Redesign of a minibinder against 7,8-dihydroneopterin aldolase

The target is 7,8-dihydroneopterin aldolase from Ferrovibrio, an enzyme of folate biosynthesis; the sequence used may be one domain of it. The binder is a 92-residue minibinder. Structures and binding outcomes alike are computed estimates, and none has been measured.

Target sequence: MTIHDRARAAWAEIPVPAITEASRPARRVFVRDLLLDALIGVYPEELTRAQKVLINMDLWVAETPGQPPRSYAEVVCYDNLVQRTKALLAEGHVGLVETLAERLAGLCLDDPRVLRTRVRVEKPDAIAEAAGVGVEIERRRG

Starting binder sequence: GNLVEEFEKDLKNSKDLREILDVLQTKYGEYFEEVELFELDGGDDGDDGYSYAAWIELSEKNPYALWAKSYEEFVEEMTKFFEAYLEYLKKQ

Backbone model:
């Protein structure tokens, strides 16, 4: 049995029936409190010293009619998203949390099944009196 | 008249997705917890040729998505969805 066959079987077990042939139950997929090291920020000390970034990504996911996921990775898109996030941070320094948030929103929307995303990027250590500071953006397809 | 027929007429009389959204949120707002409508690029980016989508939240809190390849198909599929939802509600 292929990975595709297992994903197809798991998908078939979703309990909410379609109302019409052109519609499907949709879902929220998320990555909560992903804590990574990043070179981020524009102050001199931030150019060479890694700091923690706390990332939250929420995805509005809608499958097209009649097409089951082709593989397990396509059903569980958050794993691929986390790996791509790590790869993005490994490329080097990012100037602003806004820039990182925009790039992450772009990663989320690369999957055409994702109609909308909300991305939050925080620096938990930037201001001692705050649990974190950062940005939250929302982007949608169309 | 028939509620489904009136729904279809209202959507057919709308010029674009903004007018459809307005009608859904106002006249038909009691049926939809939240509705969001999407005009898509139409196939070159992996969406299988779909040009329109709707994200529909019903009172049951399970969201639904609906896909269509043309504006005319979108109106038709939204009407079918509404009819099926009304039938579902009658059975509850």
């Amino acid at each position: 049995m292929t990975i595709h066959d297992r994903a197809r079987a798991a998908w078939a077990e979703i309990p909410v029936p379609a109302i019409t042939e052109a519609s499907r139950p949709a879902r929220r997929v998320f990555v909560r409190d992903l804590l990574l090291d990043a070179l981020i920020g524009v102050y001199p000390e931030e150019l060479t010293r890694a700091q923690k970034v706390l990332i939250n990504m929420d995805l509005w996911v809608a499958e097209t009619p009649g097409q089951p996921p082709r593989s397990y990775a396509e059903v569980v898109c958050y794993d691929n998203l986390v790996q791509r996030t790590k790869a993005l941070l490994a490329e080097g320094h990012v100037g602003l949390v806004e820039t990182l948030a925009e790039r992450l929103a772009g990663l989320c929307l690369d999957d055409p099944r994702v109609l909308r995303t909300r991305v939050r990027v925080e620096k938990p250590d930037a201001i001692a009196e705050a649990a974190g500071v950062g940005v939250e953006i929302e982007r949608r397809r169309g | 008249g028939n509620l489904v027929e009136e729904f279809e007429k209202d959507l057919k009389n709308s010029k674009d997705l903004r007018e459809i959204l307005d009608v859904l949120q106002t006249k038909y707002g009691e049926y939809f917890e939240e509705v969001e409508l999407f005009e898509l690029d139409g196939g070159d980016d992996g969406d299988d040729g779909y040009s329109y989508a709707a994200w529909i939240e019903l009172s049951e809190k399970n969201p639904y998505a609906l896909w269509a390849k043309s504006y005319e198909e979108f109106v038709e599929e939204m009407t079918k969805f509404f009819e099926a939802y009304l039938e579902y509600l009658k059975k509850q």

In the starting design, the binder's third strand lies along the target segment A22 to A26. Binder residues P63, A65 and W67 form backbone hydrogen bonds there with A26, R24 and A22. The W67 side chain also covers A62, E63, T64, P65 and L115 and hydrogen-bonds to the backbone of E63, while Y64 rests on I19, R24 and P25. On the binder's first strand, E36 forms salt bridges with target R116 and R140, the L37 backbone hydrogen-bonds to R140, and F38 covers L115 and R140. Loop residues L40 and Y50 meet R141 and T64/P65, respectively. W55 on strand 2 sits against A26 and W60. Helix 3 adds E77, F81 and A84, which face A22, I19 and S23. This is the first working design; each variant below is compared with the working design of its moment.

1. The first variant carries two mutations, L to Q at position 37 and A to I at position 65. L37 contributes a backbone hydrogen bond to target R140; A65 pairs with R24 through its backbone and touches A62. With L37Q and A65I, binding is predicted to come out far weaker than for the working design, which stays unchanged. The model gives no reliable placement for either new residue. Isoleucine is bulkier than alanine and may crowd the strand contact, but the pair does not show which mutation matters.

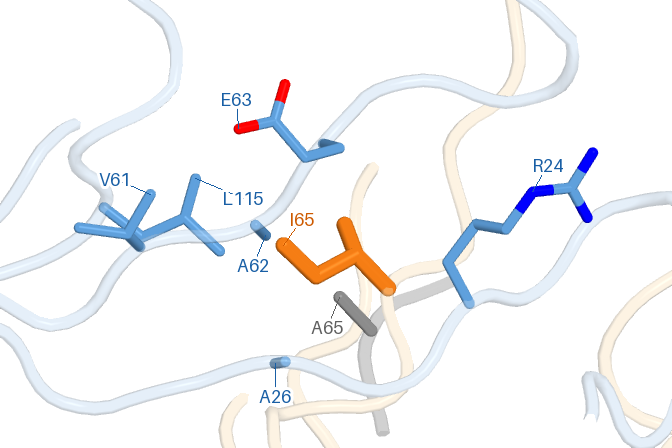
Close-up of A65I laid onto the earlier design's pose, with target residues R24, A26, V61, A62, E63 and L115; the old side chain is gray, the new one orange and the target's residues blue. Dashes in these pictures mark polar contacts in a single prediction; the text follows the consensus of the predictions, so the two can differ.

2. This variant changes F to D at position 38 and L to E at position 40. F38 covers target L115 and R140, and L40 leans on R141. What F38D and L40E produce, where the target is concerned, is far weaker predicted binding, and neither is kept. The new contacts cannot be read with confidence. A likely factor is that an acid beside L115 gives up water without gaining a greasy contact, though the two mutations are not separated.

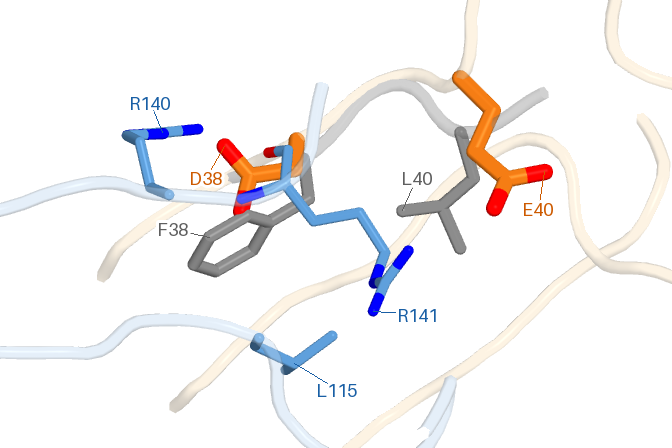
Close-up of F38D and L40E laid onto the earlier design's pose, with target residues L115, R140 and R141.

3. Here F becomes E at position 38 and E becomes I at position 39. F38 again starts against L115 and R140, while E39 only grazes target G142. Predicted affinity after F38E and E39I stands far below that of the working design, which is retained. The modelled interface is too uncertain to assign contacts. Glutamate is longer than aspartate but equally charged, so the same mismatch with L115 may apply; the share due to E39I is unknown.

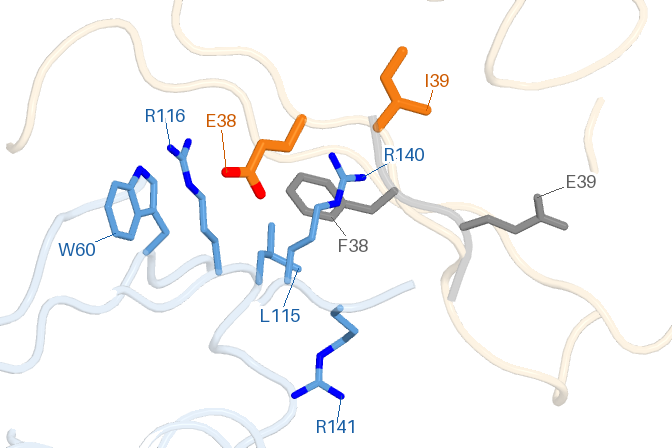
Close-up of F38E and E39I laid onto the earlier design's pose, with target residues W60, L115, R116, R140 and R141.

4. Two strand 3 residues change: Y to F at position 64 and L to I at position 66. Y64 touches I19, R24 and P25 of the target, and L66 lies at the margin of A22 and S23. Consequence of Y64F and L66I: binding is predicted to be preserved, at about the level of the working design, and the mutations are not carried forward. F64 now sits against V16, P17, A18 and P25, and I66 rests on S23. W55 gains V61, while W67 loses its contact with E63. Keeping an aromatic ring at position 64 probably helps explain the small net change.

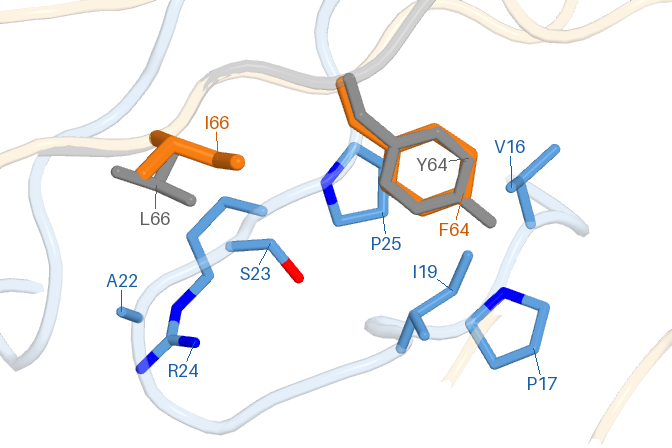
Close-up of Y64F and L66I, with target residues V16, P17, I19, A22, S23, R24 and P25.

5. The mutations are F to L at position 38 and L to R at position 40. In the working design these residues cover L115/R140 and R141. With F38L and L40R, binding is expected to come out far weaker than for the working design, so both are dropped. No dependable contacts emerge for the new side chains. Arginine at position 40 would bring positive charge towards the target's own R141, a plausible source of repulsion, but F38L changes at the same time.

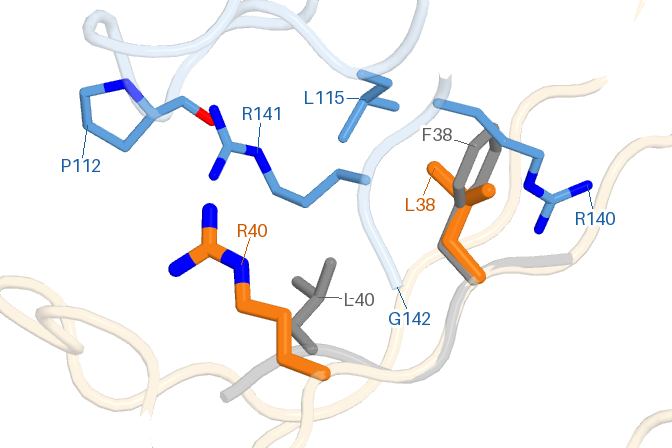
Close-up of F38L and L40R laid onto the earlier design's pose, with target residues P112, L115, R140, R141 and G142.

6. Three mutations come together: E to Q at position 39, Y to K at position 64 and W to Y at position 67. E39 is a marginal neighbour of G142, Y64 meets I19, R24 and P25, and W67 covers the patch from A62 to P65 plus L115. What E39Q, Y64K and W67Y produce, where the target is concerned, is far weaker predicted binding, and the working design stands. The pose is not settled enough to list replacement contacts. Lysine beside R24 places two positive charges close together, which may contribute; the individual effects remain mixed.

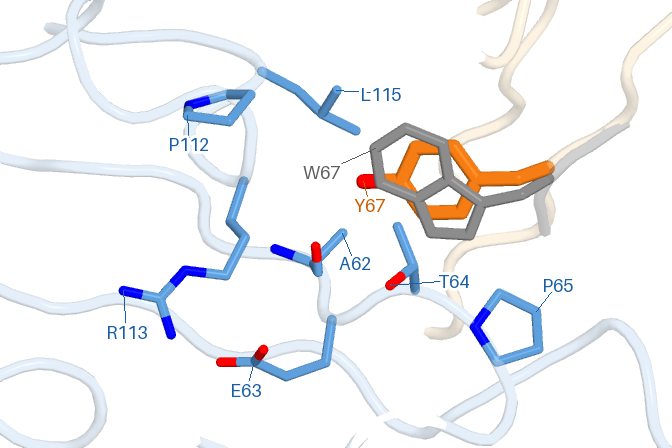
Close-up of W67Y laid onto the earlier design's pose, with target residues A62, E63, T64, P65, P112, R113 and L115.

7. Leucine replaces both P63 and A65 on strand 3. P63 pairs with target A26 through its backbone and also rests on it; A65 pairs with R24 and touches A62. Predicted affinity after P63L and A65L stands far below that of the working design, and neither mutation is kept. The model does not resolve how the new leucines would sit. Added bulk close to the paired strands may disturb their fit, although either position could be responsible.

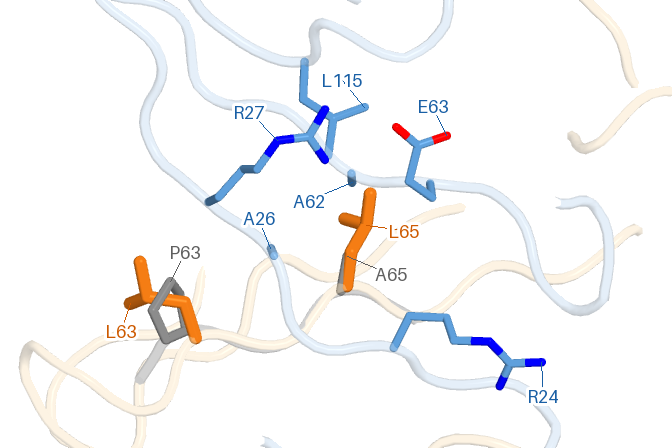
Close-up of A65L and P63L laid onto the earlier design's pose, with target residues R24, A26, R27, A62, E63 and L115.

8. This variant combines L to D at position 37 with P to L at position 63. L37 supplies the backbone hydrogen bond to R140, and P63 supplies the backbone pairing and side-chain contact with A26. Consequence of L37D and P63L: predicted binding is greatly weakened, leaving the working design in place. Contacts after the change are not reliably defined. Aspartate differs from leucine in both charge and polarity, which may disfavor it on this strand, but P63L is an equally open explanation.

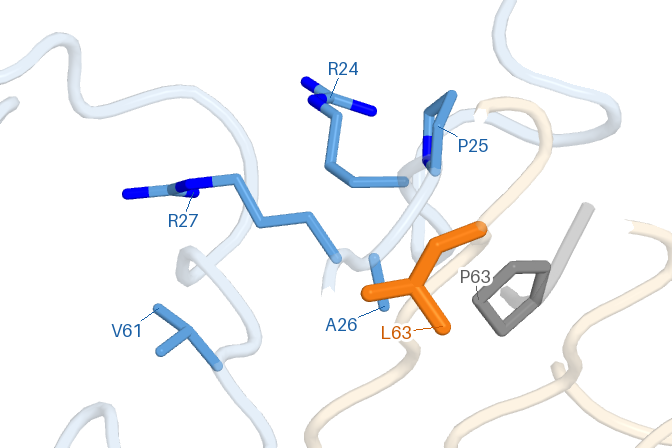
Close-up of P63L laid onto the earlier design's pose, with target residues R24, P25, A26, R27 and V61.

9. F changes to L at position 38 and E to D at position 77. F38 covers L115 and R140; E77, on helix 3, lies against A22. With F38L and E77D, binding is predicted to come out far weaker than for the working design, which carries on as before. The interface cannot be assigned confidently. Leucine is greasy but lacks an aromatic ring, so greasiness alone may not replace F38; E77D, which shortens the acid, could also contribute.

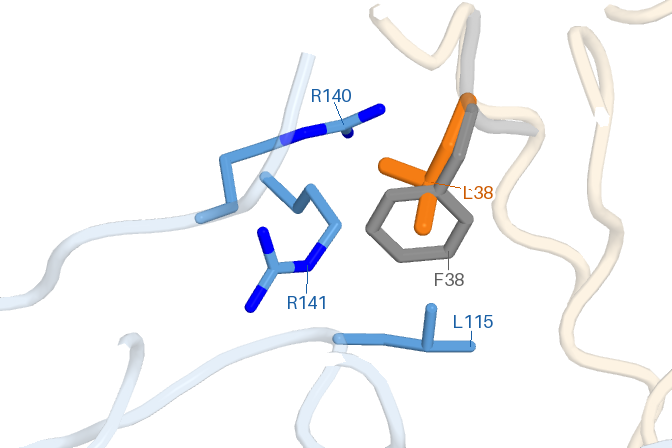
Close-up of F38L laid onto the earlier design's pose, with target residues L115, R140 and R141.

10. The next mutations are D to E at position 48 and W to I at position 67. D48 is only a peripheral neighbour of T64 and Q67. W67 pairs with A22 through its backbone, covers A62 to P65 and L115, and hydrogen-bonds to the backbone of E63 through its side chain. What D48E and W67I produce, where the target is concerned, is far weaker predicted binding, and both are set aside. The new arrangement is too uncertain to describe. Isoleucine has no ring and cannot form a side-chain hydrogen bond, a probable handicap at position 67, though D48E is not tested separately.

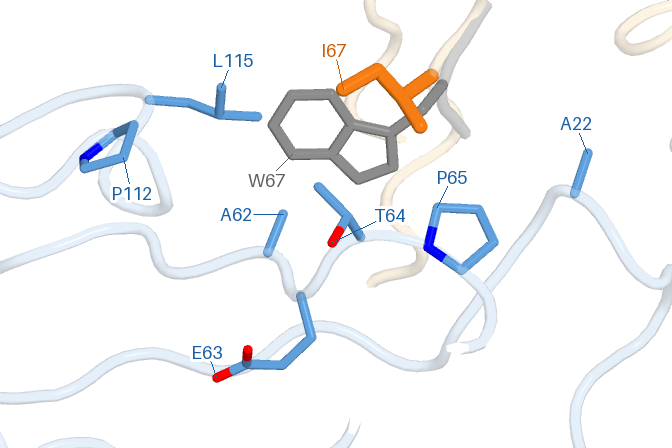
Close-up of W67I laid onto the earlier design's pose, with target residues A22, A62, E63, T64, P65, P112 and L115.

11. This variant has F to Q at position 38 and F to R at position 81. F38 meets L115 and R140, and F81 on helix 3 meets I19 and S23. Predicted affinity after F38Q and F81R stands far below that of the working design, so neither is adopted. No trustworthy contacts are available for Q38 or R81. Both mutations replace a greasy ring with a polar or charged chain, which probably suits L115 and I19 less well; their separate costs are unknown.

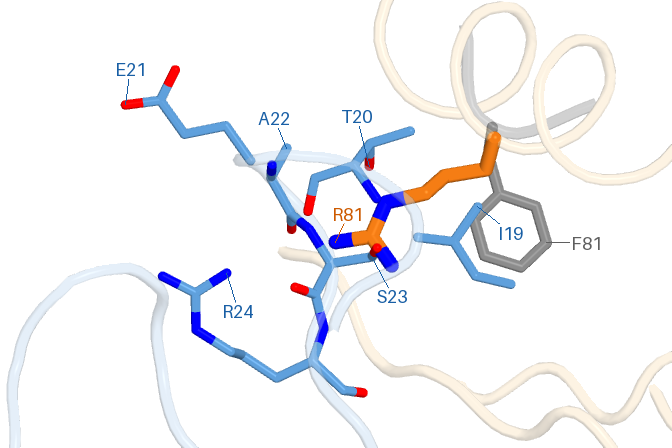
Close-up of F81R laid onto the earlier design's pose, with target residues I19, T20, E21, A22, S23 and R24.

12. Three mutations are combined: E to Y at position 33, V to I at position 35 and Y to W at position 64. E33 and V35 have no steady contact with the target, whereas Y64 touches I19, R24 and P25. Consequence of E33Y, V35I and Y64W: binding is predicted to be strengthened, and all three enter the working design. W64 keeps the earlier contacts and adds V16 and S23, while Y33 and I35 still make none. W55 gains V61, L66 gains S23 and Y88 gains P15; W67 loses E63 and F81 loses I19. The larger aromatic surface of tryptophan plausibly helps, but the gain belongs to the set.

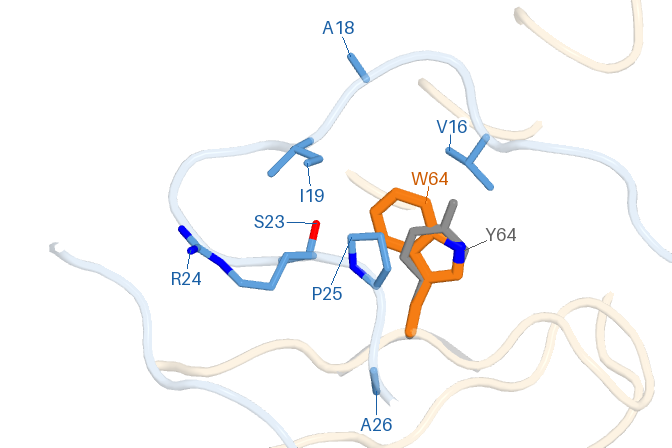
Close-up of Y64W, with the old binder laid onto the new pose and target residues V16, A18, I19, S23, R24, P25 and A26.

13. E becomes N at position 36 and Y becomes H at position 88. E36 holds salt bridges with R116 and R140, and Y88 on helix 3 rests on P15. With E36N and Y88H, binding is predicted to come out about equal to the working design, which is not updated. N36 keeps a hydrogen bond to R116 but no salt bridge, and H88 merely brushes V16. D48 gains a hydrogen bond to T64 and W67 regains E63, while A53 loses L115, A65 loses A62 and L66 loses S23. These gains may offset the lost charge pairing, but the contacts do not settle it.

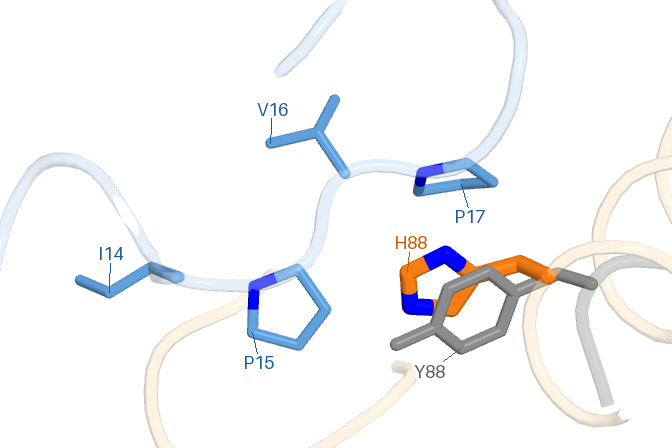
Close-up of Y88H, with target residues I14, P15, V16 and P17.

14. Two loop glycines are replaced, G to D at position 43 and G to K at position 46. G43 has no steady contact with the target, and G46 only skirts P112. What G43D and G46K produce, where the target is concerned, is tighter predicted binding, and both join the working design. D43 still makes no steady contact; K46 stays marginal, near P112 and R141. The contacts therefore do not explain the gain. Reduced loop flexibility after losing two glycines is one possibility.

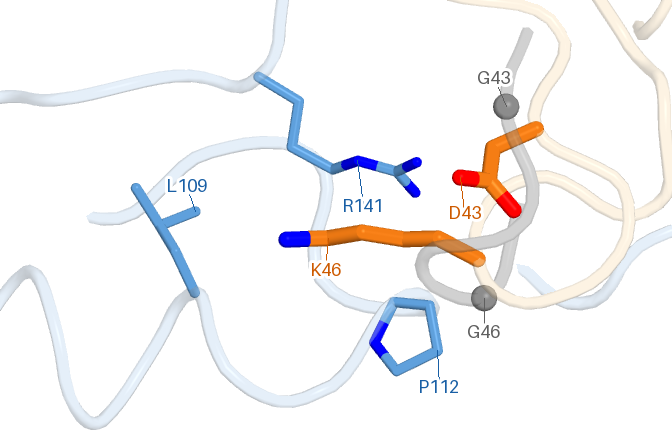
Close-up of G46K and G43D, with target residues L109, P112 and R141.

15. On helix 3, F changes to V at position 81 and A to S at position 84. F81 now rests on P17 and S23, and A84 lies at the edge of P17 and A18. Predicted affinity after F81V and A84S stands below that of the working design, and both are left out. V81 keeps only a slight contact with S23, and S84 a slight one with A18. L66 gains A22, but Y88 loses V16. The smaller valine probably covers less of the target than phenylalanine, though A84S may share the effect.

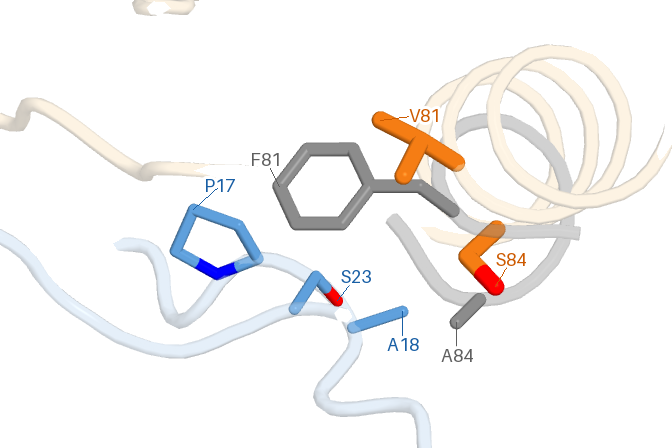
Close-up of F81V and A84S, with target residues P17, A18 and S23.

16. This variant pairs D to L at position 47 with P to M at position 63. D47 forms a salt bridge with target R141; P63 pairs with A26 through its backbone and rests on it. Consequence of D47L and P63M: binding is predicted to be strengthened, and both are carried forward. L47 now sits against P112, as does K46. M63 keeps the A26 pairing and extends over R27 and R28. A65 loses A62, L66 loses S23 and Y88 loses V16. Methionine's long side chain offers a plausible advantage through its added contacts, but the two mutations are not separated.

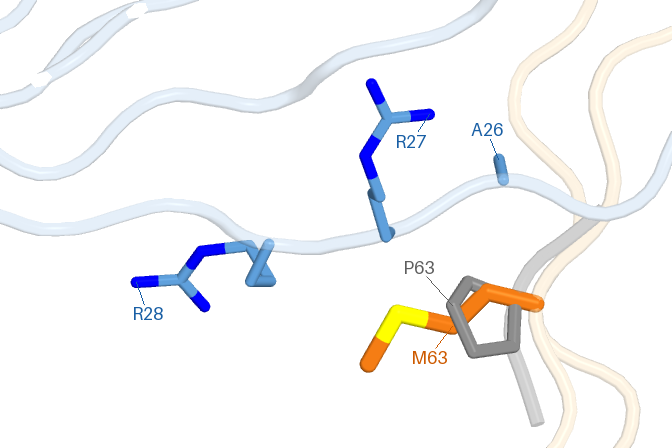
Close-up of P63M, with target residues A26, R27 and R28.

17. I changes to V at position 35 and K to G at position 46. I35 has no steady target contact, while K46 rests on P112. With I35V and K46G, binding is predicted to come out about equal to the working design, so the mutations are not adopted. V35 remains without a steady contact, and G46 only approaches T64, Q67 and P112. D48 gains a hydrogen bond to Q67, while L47 loses P112. That new bond may compensate for the lost loop contacts.

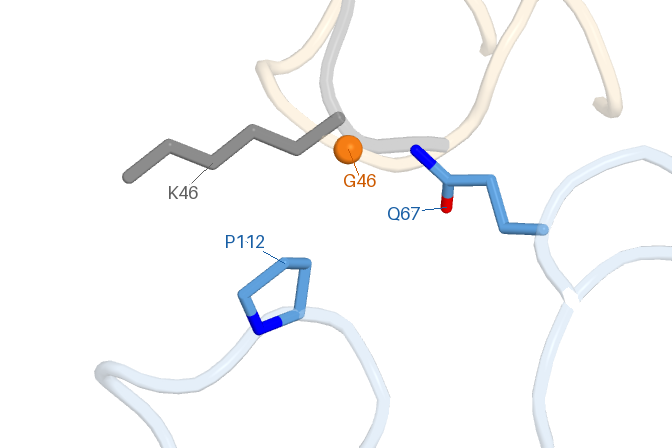
Close-up of K46G, with target residues Q67 and P112.

Final binder sequence: GNLVEEFEKDLKNSKDLREILDVLQTKYGEYFYEIELFELDGDDDKLDGYSYAAWIELSEKNMWALWAKSYEEFVEEMTKFFEAYLEYLKKQ

The best design overall is the working design reached in paragraph 16. It carries E33Y, V35I, G43D, G46K, D47L, P63M and Y64W, and its predicted binding is far stronger than that of the starting design.

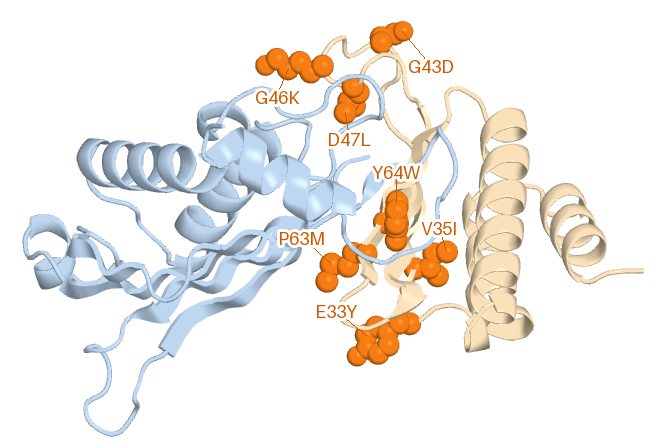
The whole final complex, with the target pale blue, the binder pale orange and the side chains that differ from the start shown as orange spheres.

The predictions favor a binder that pairs its third strand with target residues A22 to A26 and covers the surrounding surface with large side chains. Position 64 favors an aromatic residue: phenylalanine roughly holds binding, and tryptophan appears in an improved set, while lysine appears in a much weaker one. Position 67 favors tryptophan, since the sets containing tyrosine or isoleucine fall far behind. Position 63 accepts methionine in an improved pair, but both pairs with leucine do poorly. At position 65, small alanine is the safer choice over isoleucine or leucine.

Position 38 favors phenylalanine against L115 and R140; every set with aspartate, glutamate, glutamine or leucine there is predicted to be far weaker. Keeping leucine at positions 37 and 40 is also prudent, although their replacements were always tested beside other changes. On helix 3, phenylalanine at position 81 looks preferable to valine or arginine, with the same caution.

Charge near R116 and R140 is less clear-cut. E36 forms salt bridges there, yet asparagine is tolerated in combination with Y88H. In the loop near P112, leucine at position 47 belongs to an improved pair despite losing a salt bridge, and lysine at position 46 is useful but perhaps not essential. The main things to avoid are polar or charged replacements for the buried aromatic residues, and added bulk at position 65. Because most mutations were combined, these preferences are best treated as guides for single-mutation tests.